# Fitting a nanobody to a fibrinogen C-terminal domain-containing protein

The target is a fibrinogen C-terminal domain-containing protein from a ray-finned fish (Actinopterygii), possibly just one domain of it: MYTVKVLSKLRFPFPTDCSQELLNGALESGEVDIYPQGKEGRSVRVYCDMETDGGGWTVFQRRMNGRTDFYRTWTEYSAGFGNLSEEFWLGNDVLYNLTSVGPMSLRVDMRYGNKTVYAHYANFSIDSKERHYTLTVSGYTGNAGDSMRYHNSRPFSSWDKNPDPLGIHCARSYMGGWWYKNCYKTNLNGIYGANHDNQGIVWIDWKGKDVSIPFTEMKVRPSRFSPATHG

The starting binder is a 119-residue nanobody: QVQLQESGGGLVQAGGSLRLSCAASGYKGKLLFMAWYRQAPGKEREFVAAIFWFGIANYADSVKGRFTISRDNAKNTVYLQMNSLKPEDTAVYYCAAVEEFSEDGEIYWGQGTQVTVSS

A model of the two together, with the target as the first chain:
Amino acid sequence: MYTVKVLSKLRFPFPTDCSQELLNGALESGEVDIYPQGKEGRSVRVYCDMETDGGGWTVFQRRMNGRTDFYRTWTEYSAGFGNLSEEFWLGNDVLYNLTSVGPMSLRVDMRYGNKTVYAHYANFSIDSKERHYTLTVSGYTGNAGDSMRYHNSRPFSSWDKNPDPLGIHCARSYMGGWWYKNCYKTNLNGIYGANHDNQGIVWIDWKGKDVSIPFTEMKVRPSRFSPATHG
Amino acid sequence: QVQLQESGGGLVQAGGSLRLSCAASGYKGKLLFMAWYRQAPGKEREFVAAIFWFGIANYADSVKGRFTISRDNAKNTVYLQMNSLKPEDTAVYYCAAVEEFSEDGEIYWGQGTQVTVSS
Repeated sequence: MYTVKVLSKLRFPFPTDCSQELLNGALESGEVDIYPQGKEGRSVRVYCDMETDGGGWTVFQRRMNGRTDFYRTWTEYSAGFGNLSEEFWLGNDVLYNLTSVGPMSLRVDMRYGNKTVYAHYANFSIDSKERHYTLTVSGYTGNAGDSMRYHNSRPFSSWDKNPDPLGIHCARSYMGGWWYKNCYKTNLNGIYGANHDNQGIVWIDWKGKDVSIPFTEMKVRPSRFSPATHG
Repeated sequence: QVQLQESGGGLVQAGGSLRLSCAASGYKGKLLFMAWYRQAPGKEREFVAAIFWFGIANYADSVKGRFTISRDNAKNTVYLQMNSLKPEDTAVYYCAAVEEFSEDGEIYWGQGTQVTVSS
């Protein structure tokens, strides 16, 4: 059932993320326009998850079928790529804007066959492009195991830009764009379905390095969000 | 604890070749990758080449096409074949390795071997 919003009285006329869109009465998951930089900024089309853990999640990554190439340039990872209805990376510029306006939580949902796990991080942000989108992540809870902690404080790398001071080019070896650290405990932007050479979609603390995970979603929501406070 | 021992350094004429070796011991699991770094006098240590246990190699742009890294997994030994050597390649060459699944991604370093390329 679709909820029709009363356009003249929206609580958030320029929602900065999916949590505000949820509070406007959008109860179904799907594509919406948000304003990460507020009223004065450009709108950005995103996918909102309105169902998981009370909803209001802005999804920035999905893997599900292998149809989108994730071996992309720095410019492509900065701007985003893929299809919001299938596989995509939202873009590090948008993700920076989303995580720079207030405290954000990260949720990672993963599925293998009939088994589903998640990781939740109470604190998540990335730095600006000039600081190479450097990751801050802490406050783990969940049942997937904490594979992201290893990557805390690492710059983002792609095959054509390697800010790693050691010069080791993990992105070229593991075929993705990520916050690599000689090289990973998790790589969710690896090769879809690759169960060899450790090049797959990997969360080591759950499935090890040799099982590529066939479904992932990465999503953000304000840390102060309370699922029990919305309708 | 991983220990790395380099060999094969020496003096060579420009345009010549050298082959460096590095043998690893003291490891508990696989060595995820083994690598060569170099440090010229008055300069910072710089990346030269790395090879992963599954055979993929990375090279610095300055050596690509002239240097070849290879590895013998049975001996846990890495080699650096250096061809078409230039005076700019003069440096102490250090072997490096990382163990698979190390908690903090610790890098182990060798003591280095001198390579001198004369004009």

The site on the target is mostly loops, with helices contributing residues such as Ser173 and Tyr174. It offers hydrophobic side chains at Leu166 and Ile168, a polar stretch from Asp197 to Gln199, and positive charges at Lys181, Lys185 and Lys209. The nanobody meets it with all three CDR loops and part of its framework.

Every structure and binding outcome here comes from computation rather than experiment. Residues are numbered sequentially along each chain, not by an antibody scheme. Each round tests one substitution against the working design, the best one found so far.

## 1. I56S

How does I56S alter the predicted interaction between binder and target? It enhances it, and the substitution joins the working design.

In CDR2, Ile56 only grazes the target's Ser173 and Gln199. The smaller serine forms a hydrogen bond with Ser173. These polar surroundings probably suit a hydroxyl group better than a branched hydrocarbon with little to rest against.

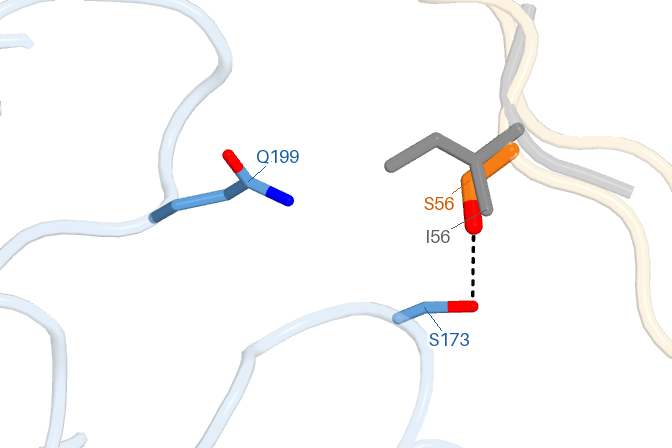
I56S is shown with the old side chain in gray, the new one in orange, and the target's Ser173 and Gln199 in blue. Each close-up shows one of several predicted models, with close polar atoms joined by dashes; the text counts only contacts that most of the models share.

## 2. I107L

Is I107L good or bad for predicted binding? It is good, and Leu107 is carried forward.

Both isomers lie against the target's Leu166 from this CDR3 position. Elsewhere, the binder's Phe52 gains contact with the target's Ile168, and its Phe54 with the target's Ser173. Moving the side chain's branch point may let the surfaces settle together more closely, though the contact at position 107 does not itself explain the gain.

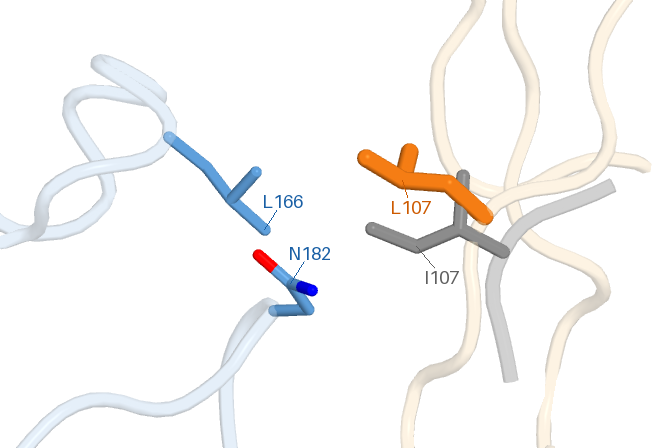
I107L is shown with the target's Leu166 and Asn182.

## 3. E103D

How would E103D change the binder's modelled engagement with the target? It leaves engagement about the same, so the working design keeps Glu103.

This CDR3 glutamate only skims the target's Tyr150 and Lys185, as does aspartate. Shortening a loosely engaged side chain while keeping its charge seems to matter little.

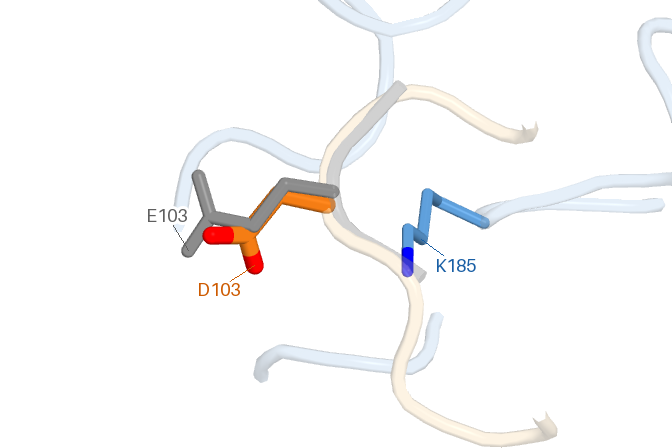
E103D appears beside the target's Lys185.

## 4. A35I

Would A35I be expected to mature affinity? No, it erodes predicted affinity severely, and Ala35 stays.

The CDR1 alanine makes only faint contact with the target's Ile168, whereas isoleucine presses against it. However, the binder's Tyr37 loses its packing against the target's Leu166, and its Phe52 loses contact with Ile168. The added bulk probably crowds an already fitted patch, so a new hydrophobic contact can cost more than it brings.

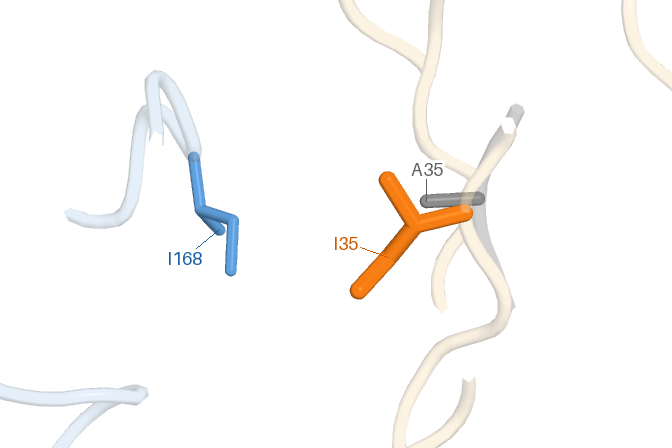
A35I is drawn with the target's Ile168.

## 5. F101V

Which direction does computed binding move with F101V? It stays roughly flat, and the working design retains Phe101.

This CDR3 ring rests against the target's Lys209, while valine finds no lasting contact. Since the loss is tolerated, the ring probably contributes less than its size suggests.

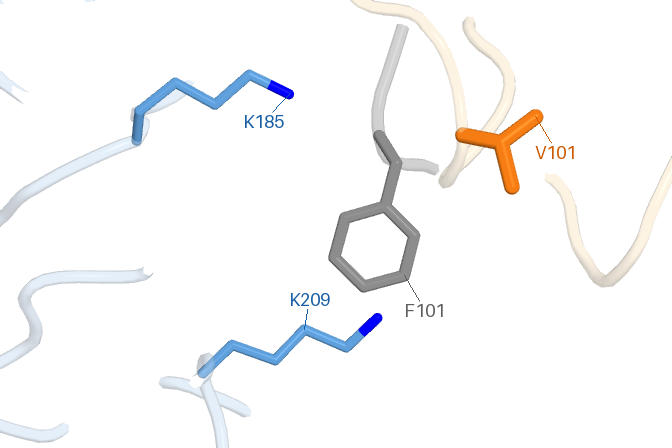
F101V is shown with the target's Lys185 and Lys209.

## 6. E100W

What does E100W do to the predicted interaction? It diminishes it, so Glu100 remains.

In the working design, this CDR3 glutamate only brushes the target's Lys209, although the two form a salt bridge in the starting model. Tryptophan lies against the target's Asn198 and Lys209, while the binder's Phe52 loses contact with the target's Ile168. Removing a negative charge near a lysine, or making room for a large ring, may outweigh the added packing.

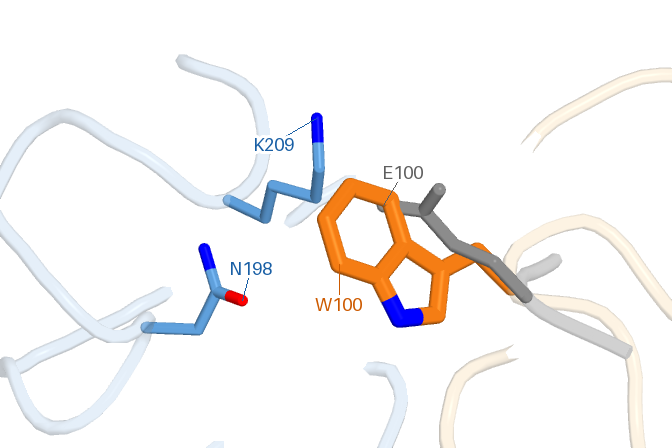
E100W appears with the target's Asn198 and Lys209.

## 7. L32E

Is L32E good or bad for binding in the model? It is good, and Glu32 enters the working design.

In CDR1, Leu32 sits loosely near the target's Tyr174, Asn182, Cys183 and Lys209. Glutamate makes a hydrogen bond to Tyr174 and a salt bridge with Lys209. A carboxylate can serve both the hydroxyl and the positive charge, which likely explains the gain. The design improves even though the binder's Phe52 loses contact with the target's Ile168, so that contact appears dispensable.

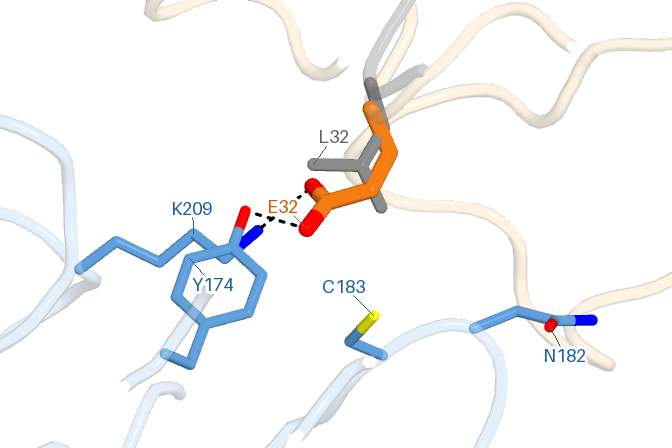
L32E is shown among the target's Tyr174, Asn182, Cys183 and Lys209.

## 8. E32R

How would E32R change predicted engagement with the target? It weakens engagement, and the working design keeps Glu32.

Arginine gives up the bonds to the target's Tyr174 and Lys209, and instead hydrogen-bonds to its Tyr150 and the backbone of its Asn182. The target's Lys185 gains a salt bridge with the binder's Glu103 but loses a hydrogen bond to the backbone of the binder's Ser102. Taken together, leucine, glutamate and arginine suggest that position 32 favors a negative charge near Lys209, and that polarity alone is not enough.

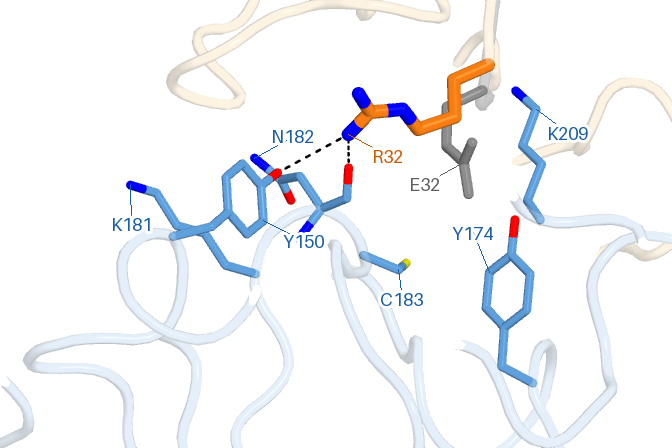
E32R is drawn with the target's Tyr150, Tyr174, Lys181, Asn182, Cys183 and Lys209.

## 9. D104E

Would D104E count as an affinity-maturing change in the model? No, predicted affinity stays about level, and Asp104 is retained.

This CDR3 aspartate uses its backbone to hydrogen-bond with the target's Lys181. The longer glutamate forms a salt bridge with that lysine instead. One polar link seems to replace another of similar worth.

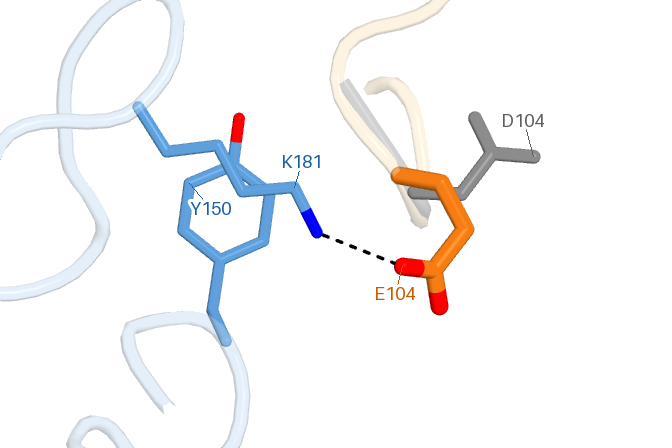
D104E appears with the target's Tyr150 and Lys181.

## 10. F54N

Which way does predicted binding move with F54N? It hardly moves, so Phe54 stays.

The CDR2 ring lies across the target's Ser173, Tyr174, Asp197 and Gln199. Asparagine keeps contact with Asp197 and hydrogen-bonds to its backbone. Elsewhere in the binder, Trp53 loses its packing against Asp197 and its hydrogen bond to the target's Asn198, while Phe52 regains the target's Ile168 and Glu100 forms a salt bridge with the target's Lys209. These gains and losses plausibly cancel.

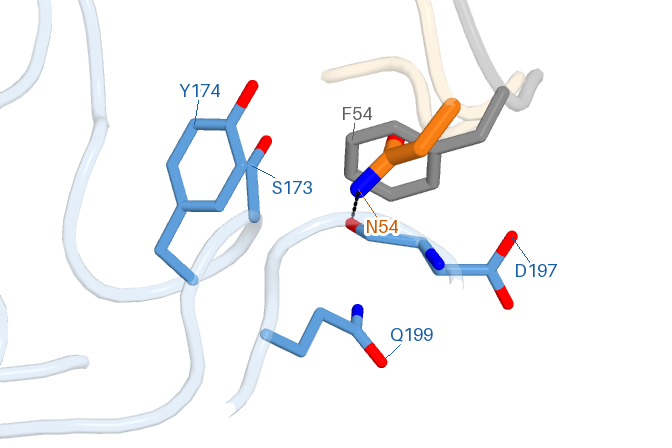
F54N is shown with the target's Ser173, Tyr174, Asp197 and Gln199.

## 11. W53S

How does W53S alter the computed interaction? It diminishes it, and the working design holds on to Trp53.

This CDR2 tryptophan leans on the target's Asp197 and Asn198 and hydrogen-bonds to the latter. Serine makes no consistent contact with the target. It can form hydrogen bonds too, but probably lacks the reach and broad surface needed to meet this loop.

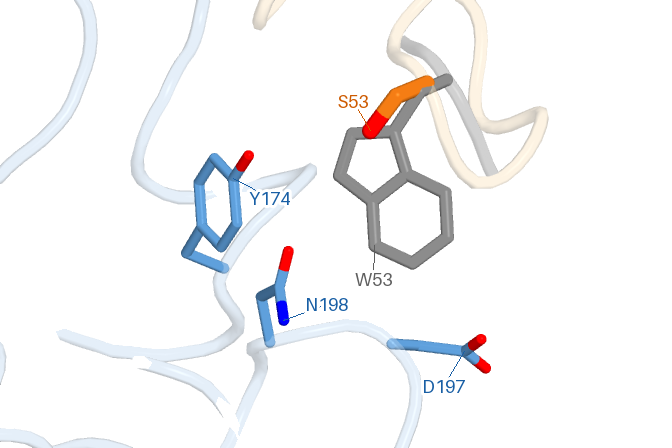
W53S is drawn with the target's Tyr174, Asp197 and Asn198.

## 12. F52M

Is F52M good or bad for expected binding? It is neither, and Phe52 remains.

In CDR2, methionine covers the same target residues as phenylalanine: Ser173, Tyr174 and Cys183. The binder's Ser56 also comes to rest against Ser173. Hydrophobic bulk appears sufficient here, with or without an aromatic ring.

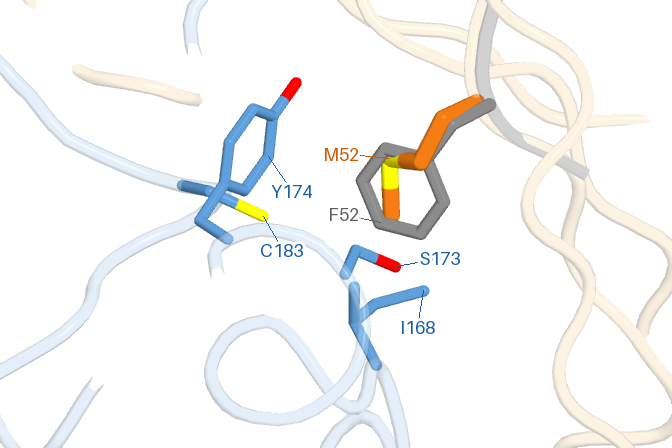
F52M appears with the target's Ile168, Ser173, Tyr174 and Cys183.

## 13. F33D

How would F33D change the nanobody's modelled engagement? It weakens engagement greatly, so Phe33 is kept.

The CDR1 phenylalanine fits against the target's Ile168 and Asn182, whereas aspartate makes only glancing contact with its Tyr174, Asn182 and Cys183. The binder's Glu32 also loses its hydrogen bond to Tyr174, and the binder's Trp53 loses its packing against the target's Asp197 and its hydrogen bond to the target's Asn198. A short, charged side chain is a poor partner for isoleucine, and the wider losses suggest that the ring also helps position other binder residues.

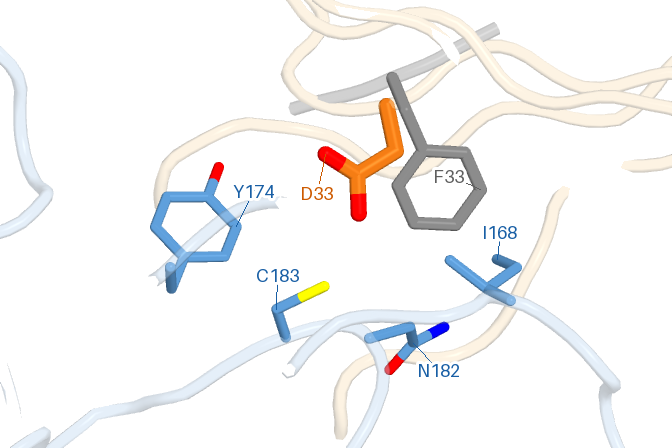
F33D is shown with the target's Ile168, Tyr174, Asn182 and Cys183.

## 14. V98A

Would V98A be predicted to mature affinity? No, it erodes computed affinity, and Val98 stays.

This CDR3 valine makes only light contact with the target's Asn182, and alanine has no stable target contact. So small a change does not readily explain the result. Valine might support the shape of the loop, but that is conjecture.

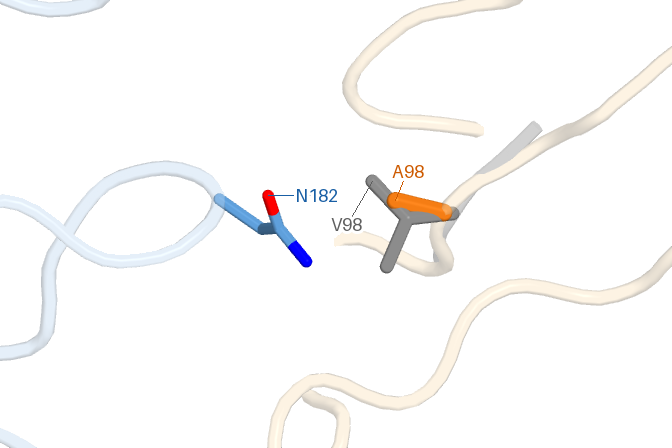
V98A is drawn beside the target's Asn182.

## The resulting design

The best design carries I56S, I107L and L32E. Its interface is modelled with confidence, and it is predicted to bind far better than the starting nanobody.

Its sequence is: QVQLQESGGGLVQAGGSLRLSCAASGYKGKLEFMAWYRQAPGKEREFVAAIFWFGSANYADSVKGRFTISRDNAKNTVYLQMNSLKPEDTAVYYCAAVEEFSEDGELYWGQGTQVTVSS

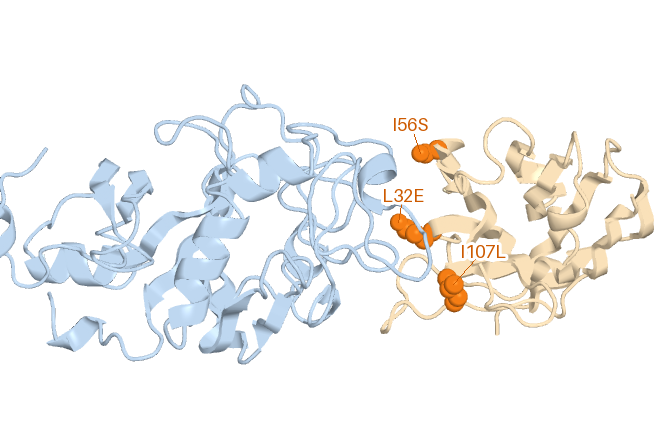
The whole final complex is shown with the target in pale blue, the binder in pale orange, and the side chains that differ from the start as orange spheres.

## What this target wants from a binder

The predictions favor well-fitted hydrophobic cover for the target's Leu166 and Ile168. On the binder, Phe33 meets Ile168, and leucine at position 107, beside Leu166, is preferred to isoleucine. The framework's Tyr37 and Phe47 also cover this patch, though neither is tested by substitution.

Around the patch, the predictions favor matched polar partners on the binder: glutamate at 32 for the target's Tyr174 and Lys209, serine at 56 for its Ser173, and a large, hydrogen-bonding tryptophan at 53 for its Asp197 and Asn198. The binder has more latitude elsewhere, with Met52, Asn54, Val101, Asp103 and Glu104 each tolerated individually.

The binder changes they disfavor most are a bulky isoleucine in place of Ala35 and an aspartate in place of Phe33. They also argue against reversing the charge at 32, shrinking Trp53 or Val98, and replacing Glu100 with tryptophan. Overall, they favor side chains that match the local space and charge over ones that simply touch more of the target.